Engineer: The target is UPF0125 protein NB231_01014 from Gammaproteobacteria, and the binder is an antibody Fv.

Target sequence: MDHEPDPICVEVAYATADEQIILSMQARSGITVAEAIRRSGIQQRFPEIDLARQKVGIFSRPAELTQRLRHKDRVEIYRPLLADPKEMRRRRAARTGAAGRASSARR

Starting design: VH: EVQLVESGGGLMRPGGSLKLSCAASGFTFKNYRMSWVRQTPEKRLEWVAYIFSNGKFAYYADTEKGRFTISRDNAKNTLYLQLSSLKIEDTAMYYCVREPGSPDDQYYWGQGTSVTVSS VL: DIKMTQSPSSMYASLGERVTFTCKASQDIEDFLSWFQQRPGKSPKTLIYRADNLADGVPSRFSGSGSGQDYSLTISSLEYEDMGVYFCLQDYGETDTFGGGTKLELK

This is the structural model for those sequences.
Amino acid sequence: MDHEPDPICVEVAYATADEQIILSMQARSGITVAEAIRRSGIQQRFPEIDLARQKVGIFSRPAELTQRLRHKDRVEIYRPLLADPKEMRRRRAARTGAAGRASSARR
Amino acid sequence: EVQLVESGGGLMRPGGSLKLSCAASGFTFKNYRMSWVRQTPEKRLEWVAYIFSNGKFAYYADTEKGRFTISRDNAKNTLYLQLSSLKIEDTAMYYCVREPGSPDDQYYWGQGTSVTVSS
Amino acid sequence: DIKMTQSPSSMYASLGERVTFTCKASQDIEDFLSWFQQRPGKSPKTLIYRADNLADGVPSRFSGSGSGQDYSLTISSLEYEDMGVYFCLQDYGETDTFGGGTKLELK
Repeated sequence: MDHEPDPICVEVAYATADEQIILSMQARSGITVAEAIRRSGIQQRFPEIDLARQKVGIFSRPAELTQRLRHKDRVEIYRPLLADPKEMRRRRAARTGAAGRASSARR
Repeated sequence: EVQLVESGGGLMRPGGSLKLSCAASGFTFKNYRMSWVRQTPEKRLEWVAYIFSNGKFAYYADTEKGRFTISRDNAKNTLYLQLSSLKIEDTAMYYCVREPGSPDDQYYWGQGTSVTVSS
Repeated sequence: DIKMTQSPSSMYASLGERVTFTCKASQDIEDFLSWFQQRPGKSPKTLIYRADNLADGVPSRFSGSGSGQDYSLTISSLEYEDMGVYFCLQDYGETDTFGGGTKLELK
């Protein structure tokens, strides 16, 4: 009896040097990587995430934002490949509310 | 080293209830999907349930049909299985299992806790 | 549910023999298959994950093969400590299912 597909469950993960988080969510079959990231709430937790600059993967394998997910898939958002540590610190400060620390090279 | 230690098993009558626990150590518990698997007296293995890493989503074998509840407490590194409306066929060794964290990871098994249901 | 049919149910073999167990899925499971060993009186132990990857600490005489619906576990040269029951598991679907097991006894 397959009148409608069952929802699937997927995870979205992001790790920095200081913190790791894995969020889970239930979704319709066919949800894309991009939709899962948006709906997971992980971008609110980590405002520095910029999908225009960061690669994503499924279980440590590169994936496209349009790729559809399966039940149990874990989407991984890779850290940006920026060569400039100063730029990384500025972006974190602006996003985490650490702006009061007036430190362009801090952390 | 991954360690999974189950407890709470015992002898029960049909219709009874029992809560199993699994104390986890040696890994970041909150990052792993966890499951319960049971082994019948005939030595067959049966998956019972698994629960996703944040504890919000769980899946159950059809044979349990709402009688069992898997849960986890990530602050205590503990996995639970609430058994309700017990039947004689629920008699088994119940194993706590850590599921793979990626396709390149393996399953890890606990030592088991015994549940016997008889009249 | 995806059914897993394991063959044979039991076998006798001599030290040094090559033995092979099979596991057939009721549908394509895309290599989402693990093999476990259970020695007498012990809990199960992972031998193979993702069809053909050897788990940590498992001797190289064990190997997995197969794809699609048909999978095999081979012990290239049977040793005394290999006595026990061997199980396969599919974790492709929403529900997980085990094969019925293969009991290996020494002649």

Where does the antibody sit?

Analyst: It covers target strands bearing Cys9, Glu11, Ser24, Gln26 and Arg74, along with loops bearing Phe59, Arg70, His71 and Lys72. Numbering runs sequentially along each chain, not by an antibody scheme. All structures and outcomes here are computed rather than measured.

Engineer: What does heavy Gly101→Glu do in CDR-H3?

Analyst: Computed binding is essentially unchanged. Glycine's backbone hydrogen bond to target Arg74 gives way to a salt bridge with the same residue, apparently an even trade. The starting design remains the running best.

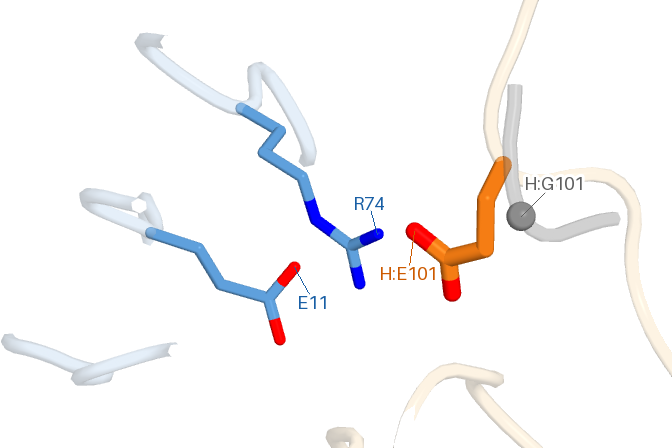
Heavy Gly101→Glu near target Glu11 and Arg74, with the old side chain gray, the new one orange and target residues blue. The close-ups each come from a single predicted structure, whose polar contacts are dashed; the text follows the consensus of the predictions, so the two can differ.

Engineer: And light Glu94→Lys/Asp96→Glu, in CDR-L3?

Analyst: This variant ranks higher and becomes the running best. Light Glu94 lies near the like-charged target Asp6. Lysine keeps the packing against target His71, adds Ile8, and hydrogen-bonds to the backbone of Asp6 and Pro7. Either acid at light 96 pairs with target Lys72. Relieved repulsion may help, but neither substitution can be credited alone.

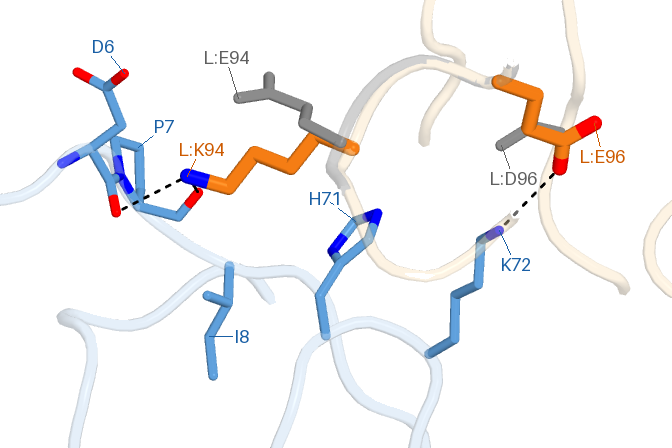
Light Glu94→Lys/Asp96→Glu near target Asp6, Pro7, Ile8, His71 and Lys72, with the old binder overlaid on the new pose.

Engineer: What about heavy Pro103→Leu in CDR-H3?

Analyst: It ranks about level, so proline stays. Leucine preserves proline's contact with target Phe59 and also reaches Arg61, to no evident benefit.

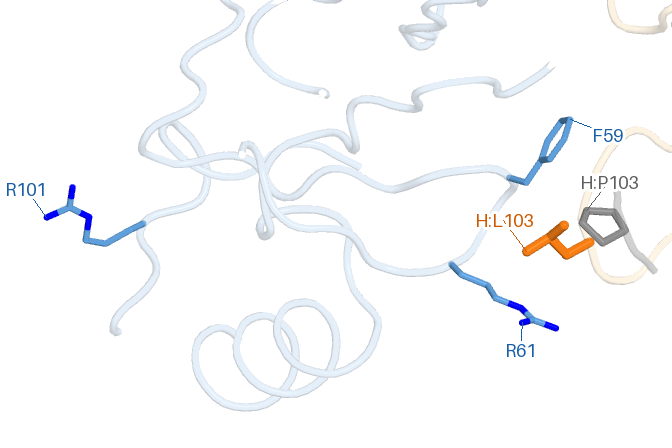
Heavy Pro103→Leu with target Phe59, Arg61 and Arg101.

Engineer: How does heavy Gly101→Glu fare with the light-chain substitutions in place?

Analyst: Computed binding goes down, and glycine is kept. Here glycine only grazes target Phe59, while glutamate lies against target Arg74 and forms a salt bridge with it. These contacts don't explain the drop, but a substitution's effect can evidently depend on its background.

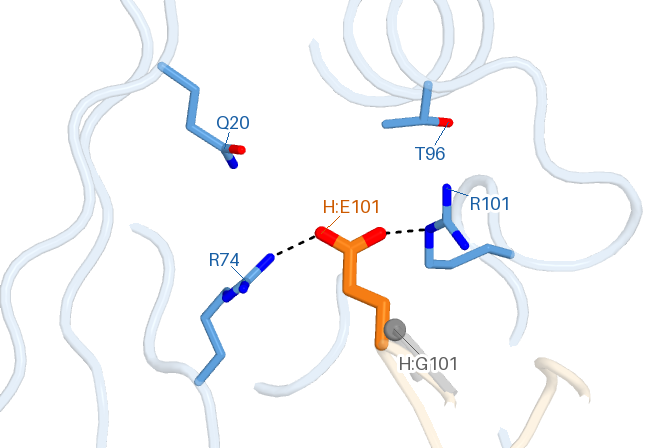
Heavy Gly101→Glu near target Gln20 and Arg74, with the old binder overlaid on the new pose.

Engineer: And heavy Tyr107→Asp, also in CDR-H3?

Analyst: The ranking holds about steady, and tyrosine stays. Neither residue makes lasting contact with the target, which probably explains why such different chemistry is tolerated.

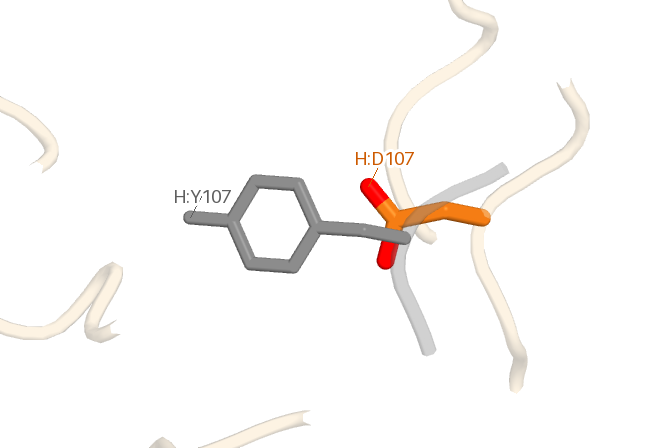
Heavy Tyr107→Asp, with no target residue near enough to draw.

Engineer: What happens with light Lys94→Ile?

Analyst: It is predicted to strengthen binding and joins the running best. Lysine's hydrogen bonds to the target backbone and its Ile8 contact go, while isoleucine rests against target Asp6 and His71. Heavy Tyr59 also gains hydrogen bonds to the backbone of target Pro7 and Cys9. The nonpolar side chain may fit this spot while leaving that backbone available to the tyrosine.

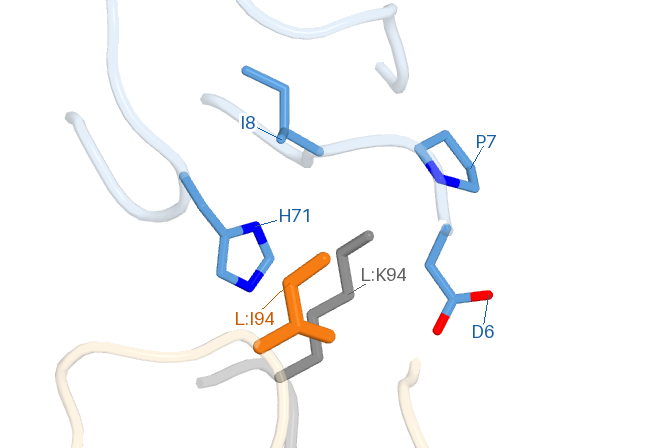
Light Lys94→Ile with target Asp6, Pro7, Ile8 and His71.

Engineer: What about light Asp31→Pro in CDR-L1?

Analyst: That variant ranks lower and is set aside. Aspartate forms a salt bridge with target Arg106, whereas proline finds no stable partner. Light Glu30 also loses its bridge to target Arg70. Light Tyr92 gains packing and a backbone hydrogen bond with that arginine, seemingly too little to replace the charge pairs.

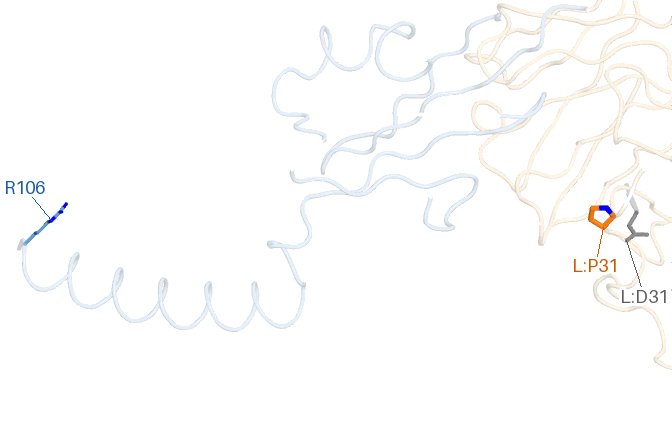
Light Asp31→Pro with target Arg106.

Engineer: And heavy Lys30→Arg in CDR-H1?

Analyst: Predicted binding is much the same, so lysine stays. Lysine brushes target Gln20 and Ile22, and arginine brushes only Gln20. The pose shifts, but both are positive residues at the fringe, where the swap probably matters little.

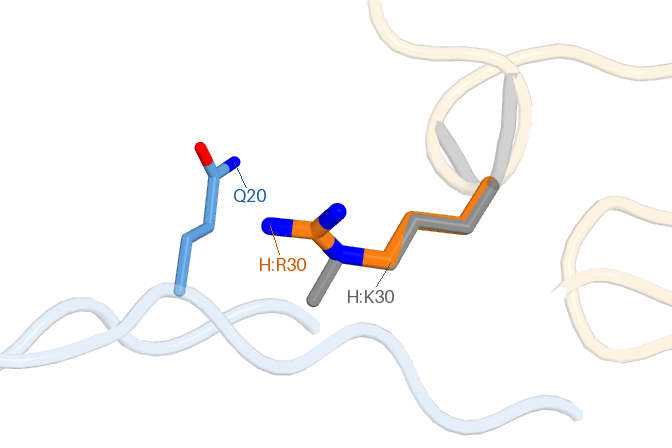
Heavy Lys30→Arg near target Gln20, with the old binder overlaid on the new pose.

Engineer: How does heavy Pro103→Ile compare with the running best?

Analyst: It ranks far lower, and proline is retained. Isoleucine touches target Arg61 instead of Phe59, and heavy Tyr59 loses its hydrogen bond to the backbone of target Cys9. Leucine keeps the Phe59 contact and is tolerated, albeit in an earlier background, so isoleucine's branching next to the backbone may be what fits poorly.

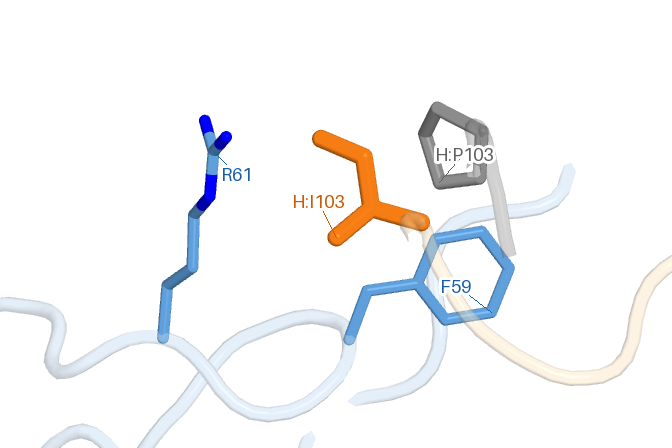
Heavy Pro103→Ile with target Phe59 and Arg61.

Engineer: What does heavy Tyr50→Val/Tyr59→Phe do in CDR-H2?

Analyst: Computed binding goes down sharply, so both tyrosines stay. Heavy Tyr50 hydrogen-bonds to target His71 and lies against Lys72, and the shorter valine does neither. Phenylalanine at heavy 59 still packs against target Cys9 and His71 but, lacking the hydroxyl, loses the hydrogen bonds to Gln26 and the Pro7 and Cys9 backbone. A new salt bridge from heavy Glu99 to target Lys72, and light Tyr92 packing against target Arg70, don't compensate. Each substitution's share of the loss is unknown.

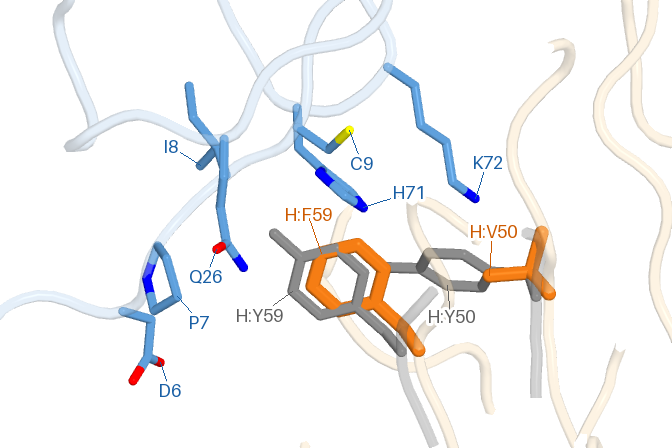
Heavy Tyr50→Val/Tyr59→Phe with target Pro7, Cys9, Gln26, His71 and Lys72.

Engineer: And heavy Arg33→Gly in CDR-H1?

Analyst: It is predicted to weaken binding greatly and is dropped. Arginine lies against target Lys72 despite their like charges. With glycine the complex cannot be placed reliably, so any explanation is tentative: arginine's packing, or its support of the loop, may outweigh the repulsion.

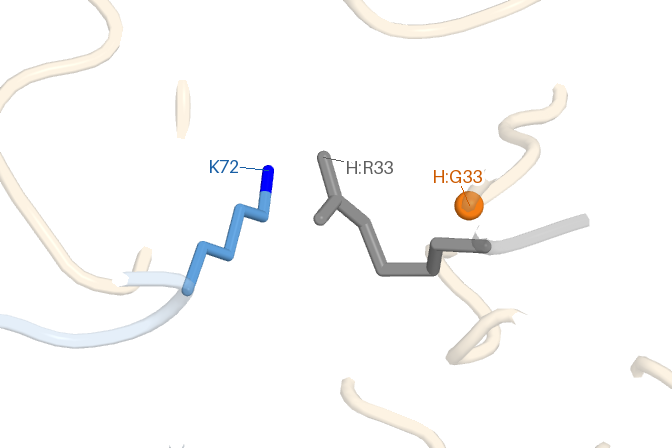
Heavy Arg33→Gly with target Lys72.

Engineer: What about heavy Phe52→Tyr in CDR-H2?

Analyst: The variant ranks much lower, and phenylalanine stays. Its ring nestles among target Cys9, Glu11, His71 and Lys72. There may be no room for an added hydroxyl, though the tyrosine variant's pose is too uncertain to confirm that.

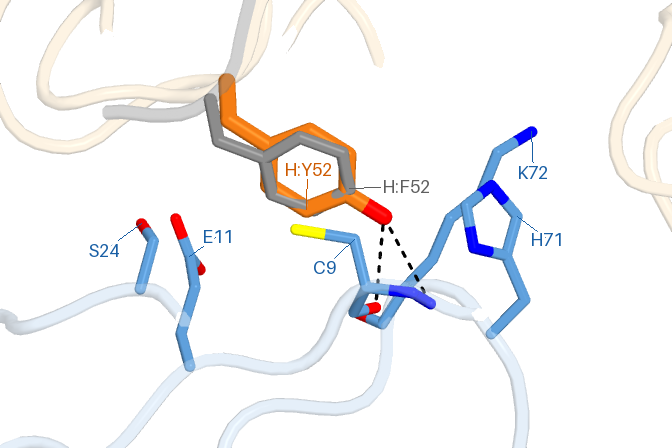
Heavy Phe52→Tyr with target Cys9, Glu11, Ser24, His71 and Lys72.

Engineer: How does heavy Tyr59→Glu fare?

Analyst: Computed binding goes down steeply, leaving the running best as it is. Glutamate keeps neither tyrosine's packing against target Cys9 and His71 nor its hydrogen bonds. The pose moves, and light Ile94 loses touch with target Asp6. Polarity alone seems no replacement for a ring that positions a hydrogen-bond donor.

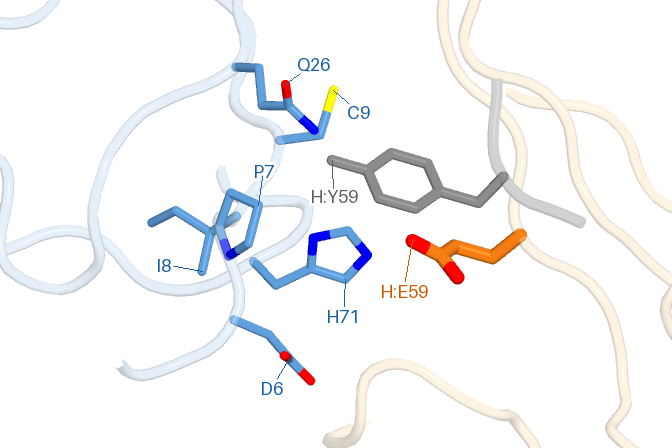
Heavy Tyr59→Glu with target Asp6, Pro7, Cys9, Gln26 and His71.

Engineer: And light Ile94→Asn?

Analyst: This is predicted to weaken binding substantially, so isoleucine remains. Asparagine holds on to target His71 but loses Asp6, and heavy Tyr59 loses its bond to the backbone of target Cys9. With isoleucine outranking both lysine and asparagine, nonpolar packing appears to suit this position.

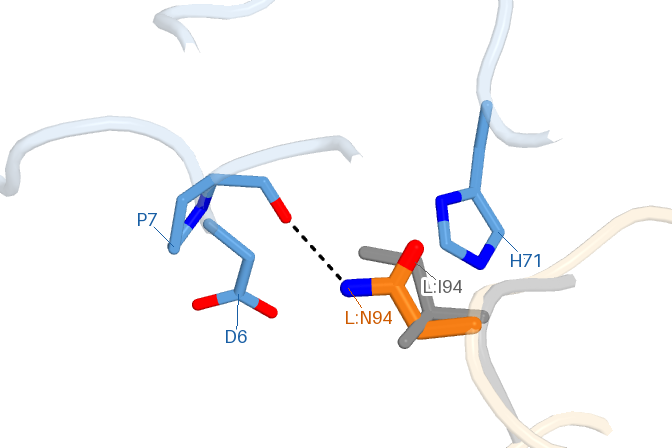
Light Ile94→Asn with target Asp6, Pro7 and His71.

Engineer: What does heavy Asn54→Asp do in CDR-H2?

Analyst: Computed binding goes up, making this the running best. Asparagine hydrogen-bonds to target Ser24. Aspartate does too, while also bonding to its backbone and packing against Leu23 and Ser24. Neighbouring heavy Ser53 gains a hydrogen bond to target Arg74. A carboxylate accepts hydrogen bonds at both oxygens, which may seat the loop more snugly on this strand.

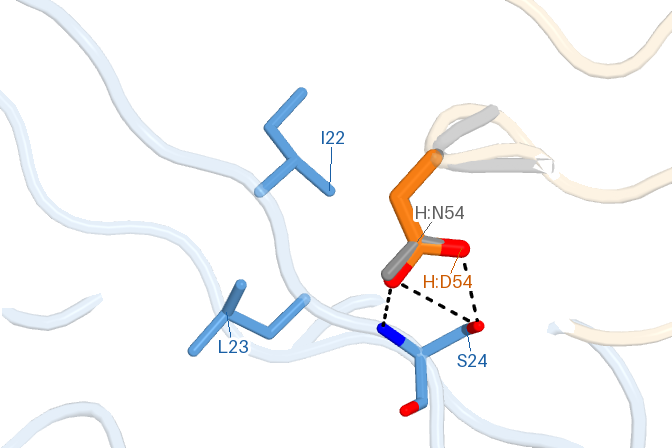
Heavy Asn54→Asp with target Ile22, Leu23 and Ser24.

Engineer: Which design is best overall?

Analyst: The one carrying heavy Asn54→Asp and light Glu94→Ile/Asp96→Glu, which ranks far higher than the start and has a confidently predicted interface.

Final design: VH: EVQLVESGGGLMRPGGSLKLSCAASGFTFKNYRMSWVRQTPEKRLEWVAYIFSDGKFAYYADTEKGRFTISRDNAKNTLYLQLSSLKIEDTAMYYCVREPGSPDDQYYWGQGTSVTVSS VL: DIKMTQSPSSMYASLGERVTFTCKASQDIEDFLSWFQQRPGKSPKTLIYRADNLADGVPSRFSGSGSGQDYSLTISSLEYEDMGVYFCLQDYGITETFGGGTKLELK

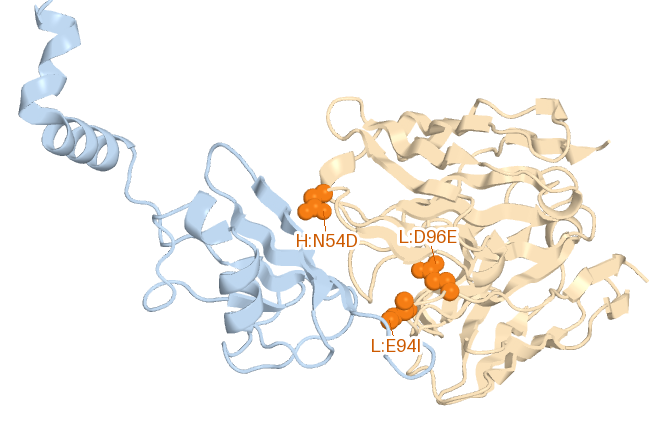
The whole final complex, with the target pale blue, the binder pale orange and side chains that differ from the start as orange spheres.

Engineer: What does this target want from a binder?

Analyst: The predictions favor an aromatic CDR-H2 around target Cys9, His71 and Lys72: phenylalanine at heavy 52 and hydrogen-bonding tyrosines at heavy 50 and 59, alongside the unvaried heavy Phe57. Around that core they favor aspartate at heavy 54 for target Ser24, nonpolar isoleucine at light 94, and arginine at heavy 33. Heavy 103 should stay against target Phe59, as proline does. Acids at light 30 and 96 pair with target Arg70 and Lys72, though glutamate's own advantage at light 96 is unproven.

They disfavor stripping the core tyrosines, adding a hydroxyl at heavy 52, or placing glycine at heavy 33, isoleucine at heavy 103, proline at light 31 or asparagine at light 94. Charge alone is a poor guide: a salt bridge from heavy 101 brings no predicted gain, while heavy Arg33 is preferred to glycine even beside a like charge.